# Designing an antibody Fv against glutaredoxin

The target is glutaredoxin, a small protein of the thioredoxin fold. The site combines an exposed loop with neighbouring helices, mixing nonpolar patches with charged side chains.

Target sequence: MNVQEFIREQVTTHPIVLFMKGTPQFPQCGFSAAVVQVLKQSGVTQVAAMNVLESDELRQGIKEYSNWPTIPQLYINGEFVGGCDIVKEMFENGELQQMLADAGVAGEA

Starting Fv: VH: QVQLQESGPGLVKPSQTLSLTCSFSGFSLSTPGVSVGWIRQPSGKGLEWLAYIDSEDDKEYNPSLKSRLTISKDTSKNQVSLKITSVTAADTAVYFCARLQGLTFDYWGQGTLVTVSS VL: DIQMTQSTSSLSASVGDRVTITCRASQRVLFFLAWYQQKPGKAVKLLIYYANQLESGVPSRFSGSGSGTDYTLTISSLQQEDFATYFCQQSYSEPYTFGQGTKLEIK

Folding the sequences together gives this model.
Amino acid sequence: MNVQEFIREQVTTHPIVLFMKGTPQFPQCGFSAAVVQVLKQSGVTQVAAMNVLESDELRQGIKEYSNWPTIPQLYINGEFVGGCDIVKEMFENGELQQMLADAGVAGEA
Amino acid sequence: QVQLQESGPGLVKPSQTLSLTCSFSGFSLSTPGVSVGWIRQPSGKGLEWLAYIDSEDDKEYNPSLKSRLTISKDTSKNQVSLKITSVTAADTAVYFCARLQGLTFDYWGQGTLVTVSS
Amino acid sequence: DIQMTQSTSSLSASVGDRVTITCRASQRVLFFLAWYQQKPGKAVKLLIYYANQLESGVPSRFSGSGSGTDYTLTISSLQQEDFATYFCQQSYSEPYTFGQGTKLEIK
């Protein structure tokens, strides 16, 4: 399975997917840590997290898949939501919480 | 036990390059989720973040100073270095290195004073 | 850049007092805020992270609160060792910025 097919399978199979540096338990950069914390504050208890540091092919592949140059990248119901700045903005205005609630992965808006 | 120690020249003349070294122990930059950064405190002023470098050699710089800053690491020596080019009196400060874990600086060195004077 | 303002540069208090130090951000920083303690000749210490989380080893008399733009550090019963300068810091966006500091002095 090539990396583009793998990425498509992950984002379409899981309701919420985060491509990040490190893991939710041990984020490896400030941007990734920020998104993890935003998800926790939004009531998300489970996220399918892909640590891009485990594979250069995955790291490059996700940038090509989304046509987005940076990590982290958040996907909800197969749709690319955004990176760190967009996710923080959506949390601030309530859009993220609504999107998570509509996807059935978080309890509070 | 996590420890960081700054070293620097003490006195630097205007227009020269200021070089600083952070030596640390009790952790490694090969450890996930850890970065080392530099913060300075000019006399009578607050703290100013300068840069950090992570285990993947990814670097972030304060945009107001980016053109004059270079951060680097030597993972095998547990050292991080900062260079500031074309210094002026405005660069006189106490310089701290600190460990960045997540979004906070959880361990700091004691700082080293650098004076820029003709 | 996000400015962090600590409007009080100096506070005088006595041992046993309840002390509140404030910090205001020029825009919303949500929970991306930390508090630090600085004493002369000592390494800076992290006290509070994510606005209200107590760092390991920090006495429980310290607490943080606030959200949006207005944040406070509270010391519920001031001890002799708490006389220091306190800084807030935002990590919402780079460049990371600090407040100017509030010096807590013995009355």
């Amino acid at each position: 399975m090539n990396v583009q097919e793998f990425i498509r399978e992950q984002v379409t199979t899981h309701p919420i997917v985060l491509f990040m540096k490190g893991t939710p338990q041990f984020p490896q950069c400030g941007f990734s840590a920020a998104v993890v914390q935003v998800l926790k504050q939004s009531g998300v208890t489970q996220v399918a997290a892909m640590n891009v540091l485990e594979s250069d092919e995955l790291r490059q592949g996700i940038k090509e898949y989304s046509n987005w140059p940076t990590i982290p990248q958040l996907y909800i119901n197969g749709e690319f939501v955004g990176g760190c700045d967009i996710v923080k903005e959506m949390f601030e205005n309530g859009e993220l919480q609504q999107m998570l609630a509509d996807a059935g992965v978080a309890g509070e808006a | 036990q996590v420890q960081l120690q700054e070293s620097g020249p003490g006195l630097v003349k205007p227009s020269q390059t200021l070089s600083l070294t952070c030596s640390f122990s009790g952790f490694s930059l090969s450890t996930p989720g850890v970065s080392v950064g530099w913060i300075r405190q000019p006399s009578g002023k607050g703290l100013e973040w300068l840069a950090y470098i992570d285990s993947e050699d990814d670097k972030e710089y304060n945009p107001s100073l980016k053109s004059r800053l270079t951060i680097s690491k030597d993972t095998s020596k547990n050292q991080v270095s900062l260079k500031i080019t074309s210094v002026t009196a405005a660069d006189t400060a106490v310089y701290f290195c600190a460990r960045l874990q997540g979004l906070t600086f959880d361990y700091w060195g004691q700082g080293t004073l650098v004076t820029v004077s003709s | 850049d996000i400015q962090m303002t600590q409007s009080t540069s100096s506070l005088s208090a006595s041992v046993g007092d309840r002390v509140t130090i404030t910090c205001r951000a020029s825009q919303r920083v949500l929970f991306f805020l930390a508090w630090y303690q600085q004493k002369p000749g000592k390494a800076v210490k992290l006290l509070i992270y994510y606005a209200n989380q107590l760092e390991s080893g920090v006495p429980s008399r310290f607490s943080g609160s606030g959200s949006g733009t207005d944040y406070t550090l509270t010391i519920s019963s001031l001890q002799q060792e708490d006389f220091a300068t306190y800084f807030c810091q935002q990590s919402y966006s780079e460049p990371y910025t600090f407040g100017q500091g509030t010096k807590l002095e013995i009355k």

Binder residues are marked HC (heavy chain) or LC (light chain), and unmarked residues belong to the target. Numbering is sequential along each chain. All structures and effects on binding here are computed predictions, not measurements.

## 1. HC Glu56Tyr/Asp58Arg

Both changes remove acids from CDR-H2, where HC Glu56 rests against target Leu53 and HC Asp58 forms salt bridges with Lys21 and Arg59. Interaction is predicted to be disfavoured relative to the starting Fv, which remains the current lead. No reliable bound arrangement emerges, plausibly because arginine now faces positive target charges.

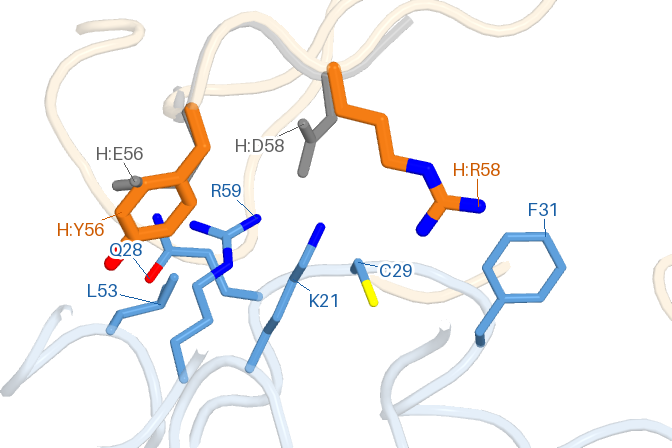
HC Glu56Tyr/Asp58Arg overlaid on the earlier pose near target Lys21, Leu53 and Arg59, with old side chains gray, new ones orange and target residues blue. Only one of the repeated predictions is pictured each time, with dashes for its possible hydrogen bonds; the text goes by what most predictions agree on, which may be fewer bonds.

## 2. HC Ser55Lys/LC Tyr92Trp

HC Ser55 hydrogen-bonds to target Gln28. In CDR-L3, LC Tyr92 holds Lys88 through packing and a backbone hydrogen bond, and also hydrogen-bonds to Glu92. The modelled complex appears less stable than the current lead. Its geometry is uncertain, but either lost hydroxyl could matter.

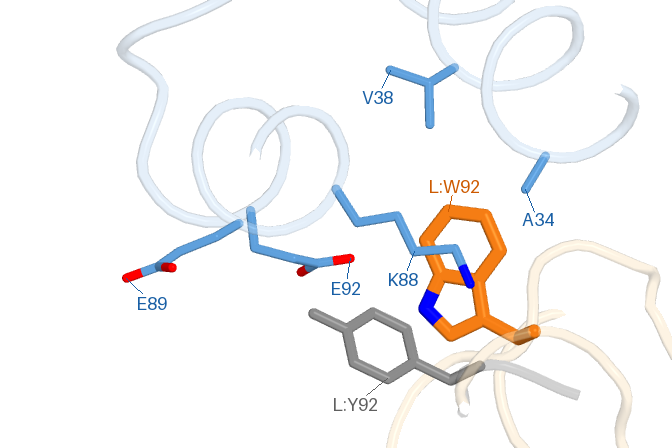
LC Tyr92Trp beside target Lys88, Glu89 and Glu92.

## 3. HC Asp58Arg/LC Phe32Glu

HC Asp58 pairs with target Lys21 and Arg59, while LC Phe32 in CDR-L1 covers Ala34, Val38 and Lys88. The computed verdict is greatly reduced binding. The Fv cannot be placed with confidence. Putting a carboxylate on a largely nonpolar patch may compound the charge reversal.

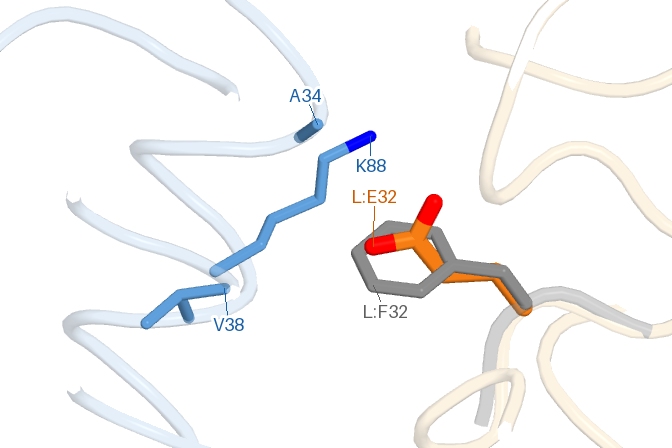
LC Phe32Glu overlaid on the earlier pose, with target Ala34, Val38 and Lys88.

## 4. HC Asp58Arg/LC Glu94Lys

The same salt-bridging aspartate changes alongside LC Glu94, a CDR-L3 residue that grazes target Phe31. Interaction is expected to be strongly disfavoured. There are no dependable contacts to inspect, though two acid-to-base swaps probably suit this partly basic site poorly.

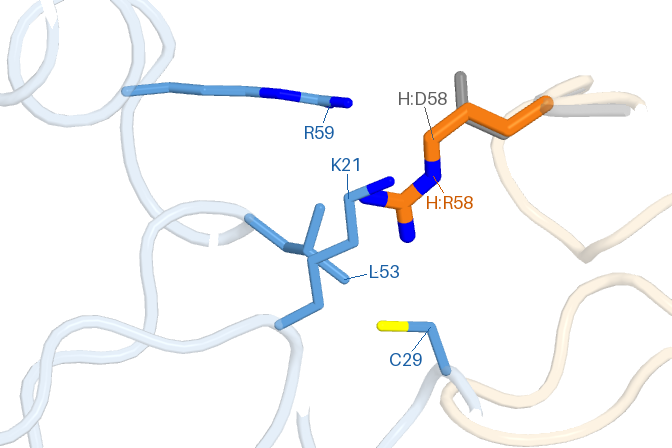
HC Asp58Arg overlaid on the earlier pose near target Lys21 and Arg59.

## 5. HC Gly33Tyr/Leu103Phe

HC Gly33 in CDR-H1 skims target Pro27 and Gln28, and HC Leu103 in CDR-H3 sits on Gly30 and Ala34. With both aromatics, the predicted complex looks far less stable than the current lead. Its arrangement is unresolved, and either ring might crowd a close approach to the target backbone.

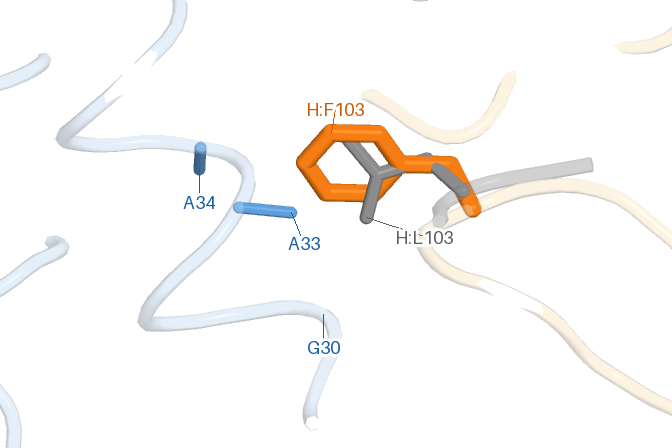
HC Leu103Phe with target Gly30, Ala33 and Ala34.

## 6. HC Gly33Ile/LC Phe32Gly

This design adds a branched side chain beside target Pro27 and Gln28 and removes the ring covering Ala34, Val38 and Lys88. The prediction is much weaker binding, with no trustworthy placement. Crowding at the loop, lost helix packing or both could be responsible.

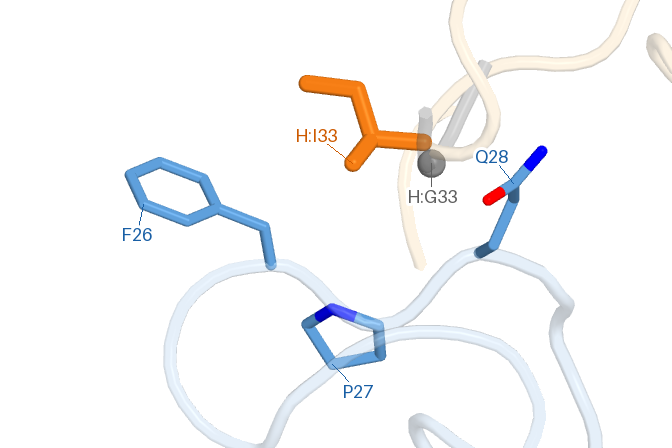
HC Gly33Ile overlaid on the earlier pose beside target Phe26, Pro27 and Gln28.

## 7. HC Leu103Glu/LC Ser93Asp

HC Leu103 lies against target Gly30 and Ala34, while LC Ser93 in CDR-L3 only brushes Lys88. Interaction is predicted to be essentially unaffected, so the current lead stays.

HC Glu103 keeps the packing and hydrogen-bonds to the Ala34 backbone, and LC Asp93 makes no lasting contact. Glutamate's methylenes may stand in for leucine, with the new bond offsetting the cost of taking a charge out of water.

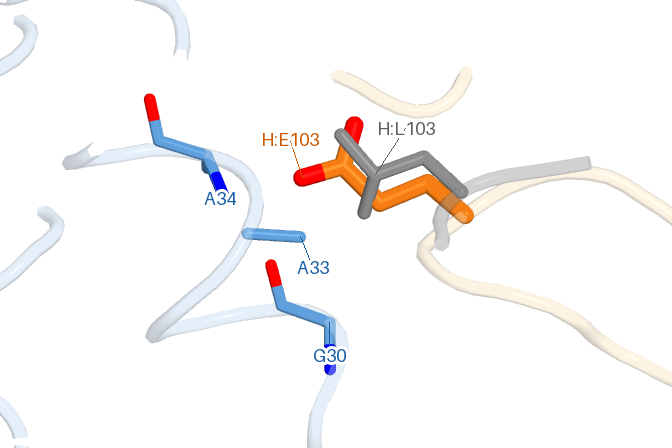
HC Leu103Glu near target Gly30, Ala33 and Ala34.

## 8. LC Tyr92Phe/Ser93Asp

LC Tyr92 engages target Lys88 and Glu92, and LC Ser93 lightly touches Lys88. Carrying both changes, the modelled complex appears less stable than the current lead, and its pose is uncertain. Since LC Ser93Asp is tolerated in design 7, suspicion falls on the lost hydrogen bond to Glu92, although that change is not isolated.

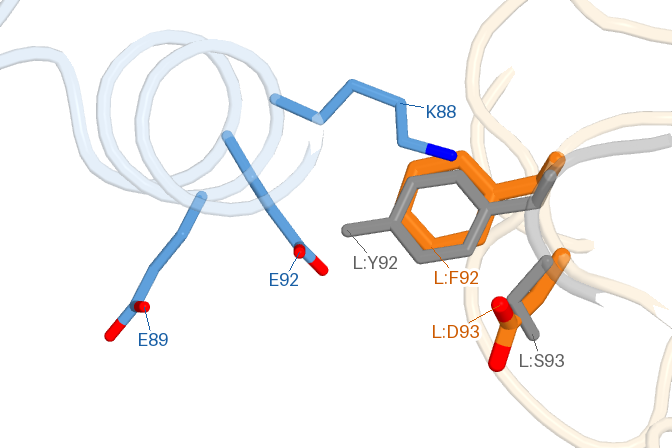
LC Tyr92Phe/Ser93Asp with target Lys88, Glu89 and Glu92.

## 9. HC Ser55Thr/LC Phe32His

HC Ser55 bonds to target Gln28, and LC Phe32 lies across Ala34, Val38 and Lys88. The computed verdict is sharply reduced binding. No convincing pose is found. Histidine may be too polar for this patch, but threonine's extra methyl could also interfere.

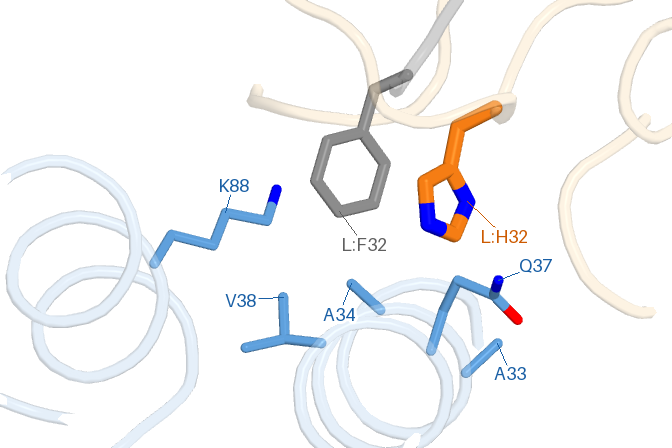
LC Phe32His near target Ala34, Val38 and Lys88.

## 10. HC Ser55Trp/LC Gln53Glu

HC Ser55 has its hydrogen bond to target Gln28, whereas LC Gln53 in CDR-L2 has no consistent partner. Interaction is predicted to be strongly favoured, and this design becomes the current lead.

HC Trp55 now lies against target Leu53, and LC Glu53 just reaches Gln37. The Lys21 salt bridge passes from HC Asp58 to HC Glu56. Covering a leucine with a broad indole probably outweighs the lost hydrogen bond, though the LC change may contribute.

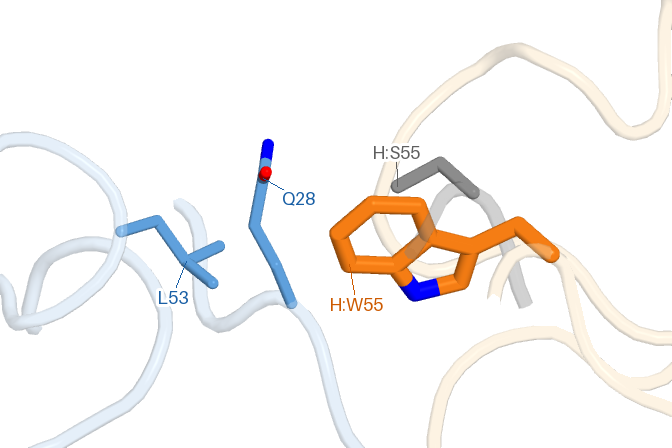
HC Ser55Trp with target Gln28 and Leu53.

## 11. LC Phe32Val/Tyr50Gln

LC Phe32 covers target Ala34, Val38 and Lys88, and LC Tyr50 in CDR-L2 leans on Gln37. The predicted complex appears about as stable as the current lead, which is retained.

The pose shifts, with LC Val32 meeting Ala33 and Ala34, and LC Gln50 both touching and hydrogen-bonding to Gln37. HC Leu103 gains Pro27, Gln28 and Cys29, while HC Glu56 loses its Lys21 bridge and LC Leu30 leaves Phe91 and Glu92. Gains and losses seem to cancel.

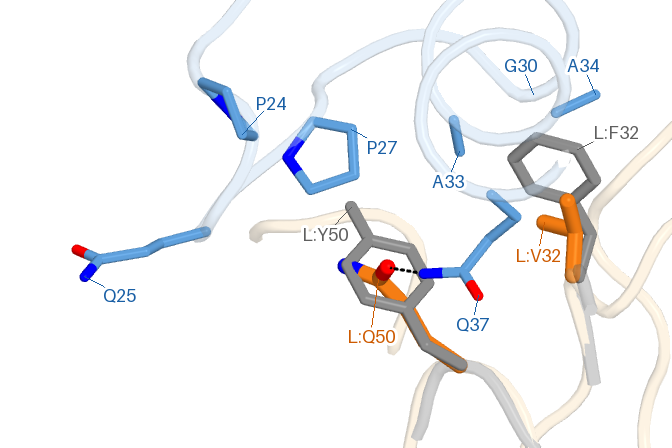
LC Phe32Val/Tyr50Gln near target Ala33, Ala34 and Gln37, with the old binder overlaid on the new pose.

## 12. HC Trp55Ser/LC Glu94Leu/LC Tyr96Trp

HC Trp55 covers target Leu53, while neither CDR-L3 residue has a steady contact in the current lead. The predicted verdict is reduced binding. None of the new residues engages the target consistently, and the serine does not recover its Gln28 bond. That supports a role for HC Trp55, without excluding a cost from the LC changes.

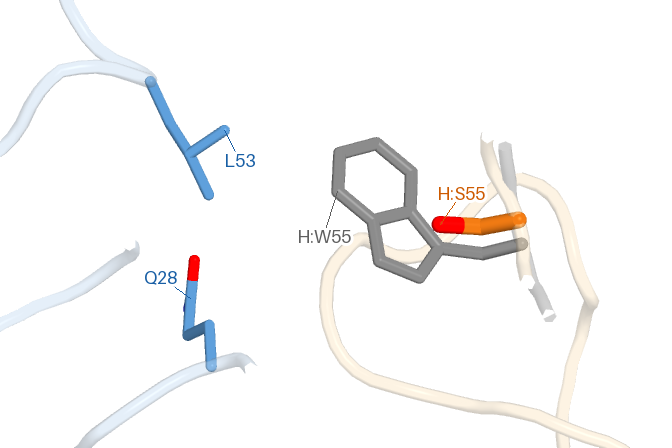
HC Trp55Ser beside target Gln28 and Leu53.

## 13. HC Glu56Asp/LC Phe31Met

HC Glu56 now bridges target Lys21 and Arg59, and LC Phe31 in CDR-L1 nestles among Gln37, Val38, Gln41 and Phe91. Interaction is expected to be heavily disfavoured, and the bound geometry is unclear. Both swaps look conservative, but aspartate may fall short of the basic pair, and flexible methionine may poorly replace a flat ring.

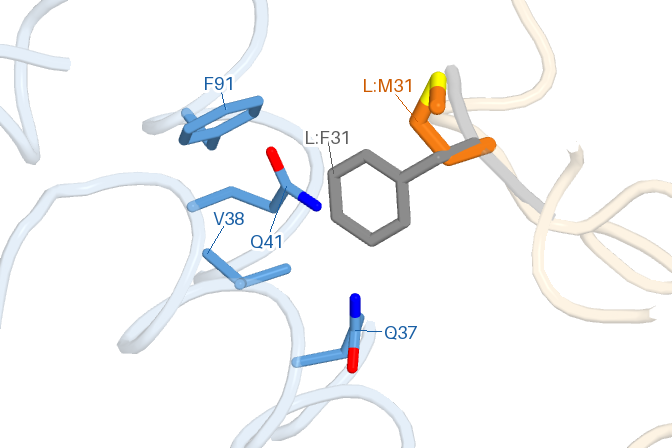
LC Phe31Met overlaid on the earlier pose among target Gln37, Val38, Gln41 and Phe91.

## 14. HC Glu60Tyr/HC Gln101Asn/LC Ser91Val

These positions lie in CDR-H2, CDR-H3 and CDR-L3. None holds a steady contact in the current lead, although HC Glu60 meets target Phe31 in the starting Fv. The modelled complex appears more stable, and this design takes over as the current lead.

Of the new residues, only HC Tyr60 engages the target, settling against Phe31. Aromatic packing is the simplest explanation, but the other changes could help shape their loops.

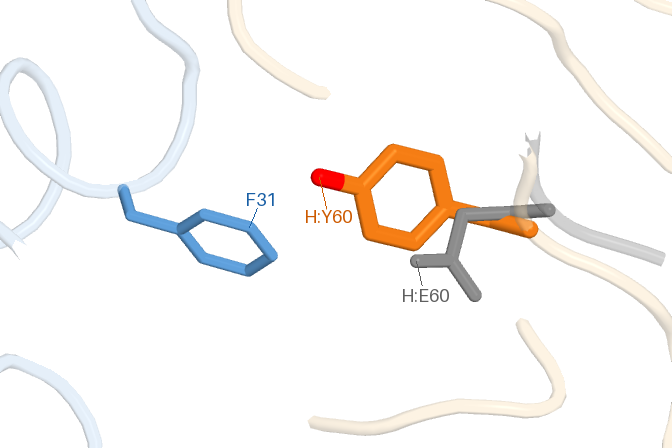
HC Glu60Tyr with target Phe31.

## 15. HC Gly102Asp/LC Glu53Leu

HC Gly102 in CDR-H3 makes glancing contact with target Gly30, as LC Glu53 does with Gln37. The computed verdict is weaker binding, so neither change is kept. HC Asp102 only skims Gly30 and Ala33, and LC Leu53 has no stable partner. The aspartate may pay for approaching a surface with no countercharge, though such faint contacts leave the cause open.

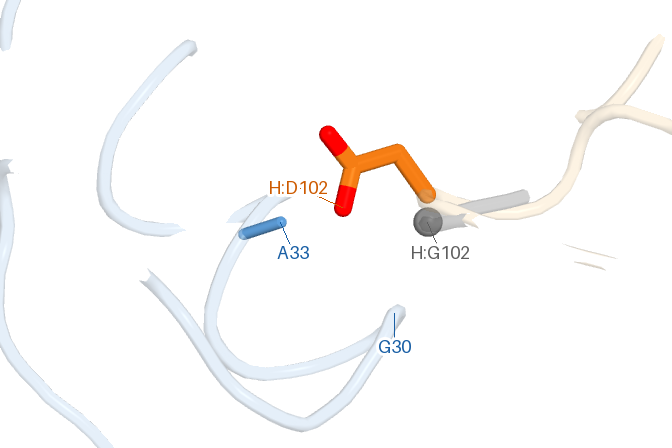
HC Gly102Asp near target Gly30 and Ala33.

## 16. HC Gly102Leu/Thr104Phe

Within CDR-H3, HC Gly102 scarcely reaches target Gly30, and HC Thr104 has no persistent contact. Interaction is predicted to be favoured, and both changes are kept.

HC Leu102 spreads over Pro27, Gln28, Cys29, Gly30 and Ala33, and neighbouring HC Leu103 regains packing against Ala34. Leucine likely fills space that glycine leaves empty, without aspartate's charge. HC Phe104 finds no regular partner, so any contribution is probably indirect.

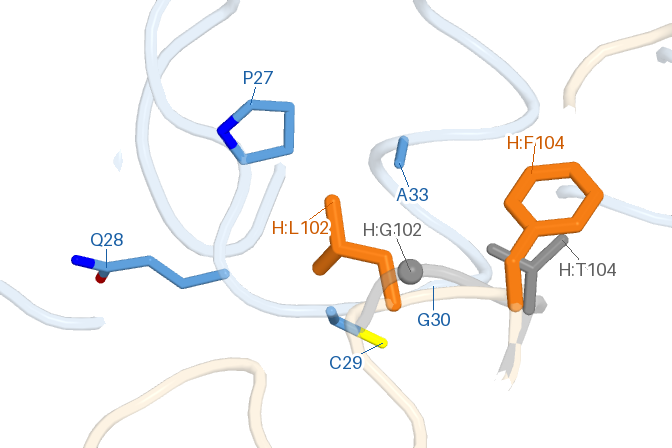
HC Gly102Leu/Thr104Phe with target Pro27 through Gly30 and Ala33.

## The final design and what the target wants

Design 16 is the best overall, with predicted binding far better than the start. It carries HC Ser55Trp/Glu60Tyr/Gln101Asn/Gly102Leu/Thr104Phe and LC Gln53Glu/Ser91Val.

Final Fv: VH: QVQLQESGPGLVKPSQTLSLTCSFSGFSLSTPGVSVGWIRQPSGKGLEWLAYIDWEDDKYYNPSLKSRLTISKDTSKNQVSLKITSVTAADTAVYFCARLNLLFFDYWGQGTLVTVSS VL: DIQMTQSTSSLSASVGDRVTITCRASQRVLFFLAWYQQKPGKAVKLLIYYANELESGVPSRFSGSGSGTDYTLTISSLQQEDFATYFCQQVYSEPYTFGQGTKLEIK

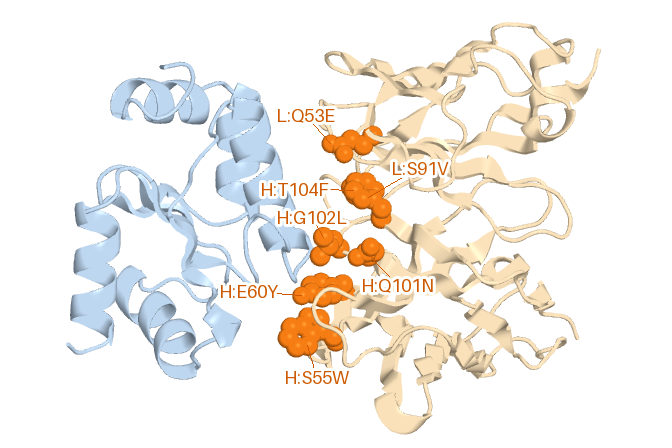
The whole final complex, with the target pale blue, the binder pale orange and side chains that differ from the start as orange spheres.

On the heavy chain, the predictions favour nonpolar coverage: HC Trp55 on target Leu53, HC Tyr60 on Phe31, and HC Leu102 and HC Leu103 along the stretch from Pro27 to Ala34. Glutamate also appears tolerable at HC 103. Beside these, they favour a long acid at HC 56 for Lys21 and Arg59, and glycine at HC 33, whose backbone hydrogen-bonds to that of Gln28.

On the light chain, they favour keeping the aromatics against the helices: LC Phe31 by Val38 and Phe91, LC Phe32 over Ala34 and Val38, LC Tyr50 on Gln37, and LC Tyr92 on Lys88. LC Phe32Val/Tyr50Gln is a comparable alternative in a shifted pose.

The predictions argue against arginine at HC 58, bulk at HC 33, aspartate at HC 102, and glycine or polar residues at LC 32. Every design combines changes, so these single-position preferences remain inferences.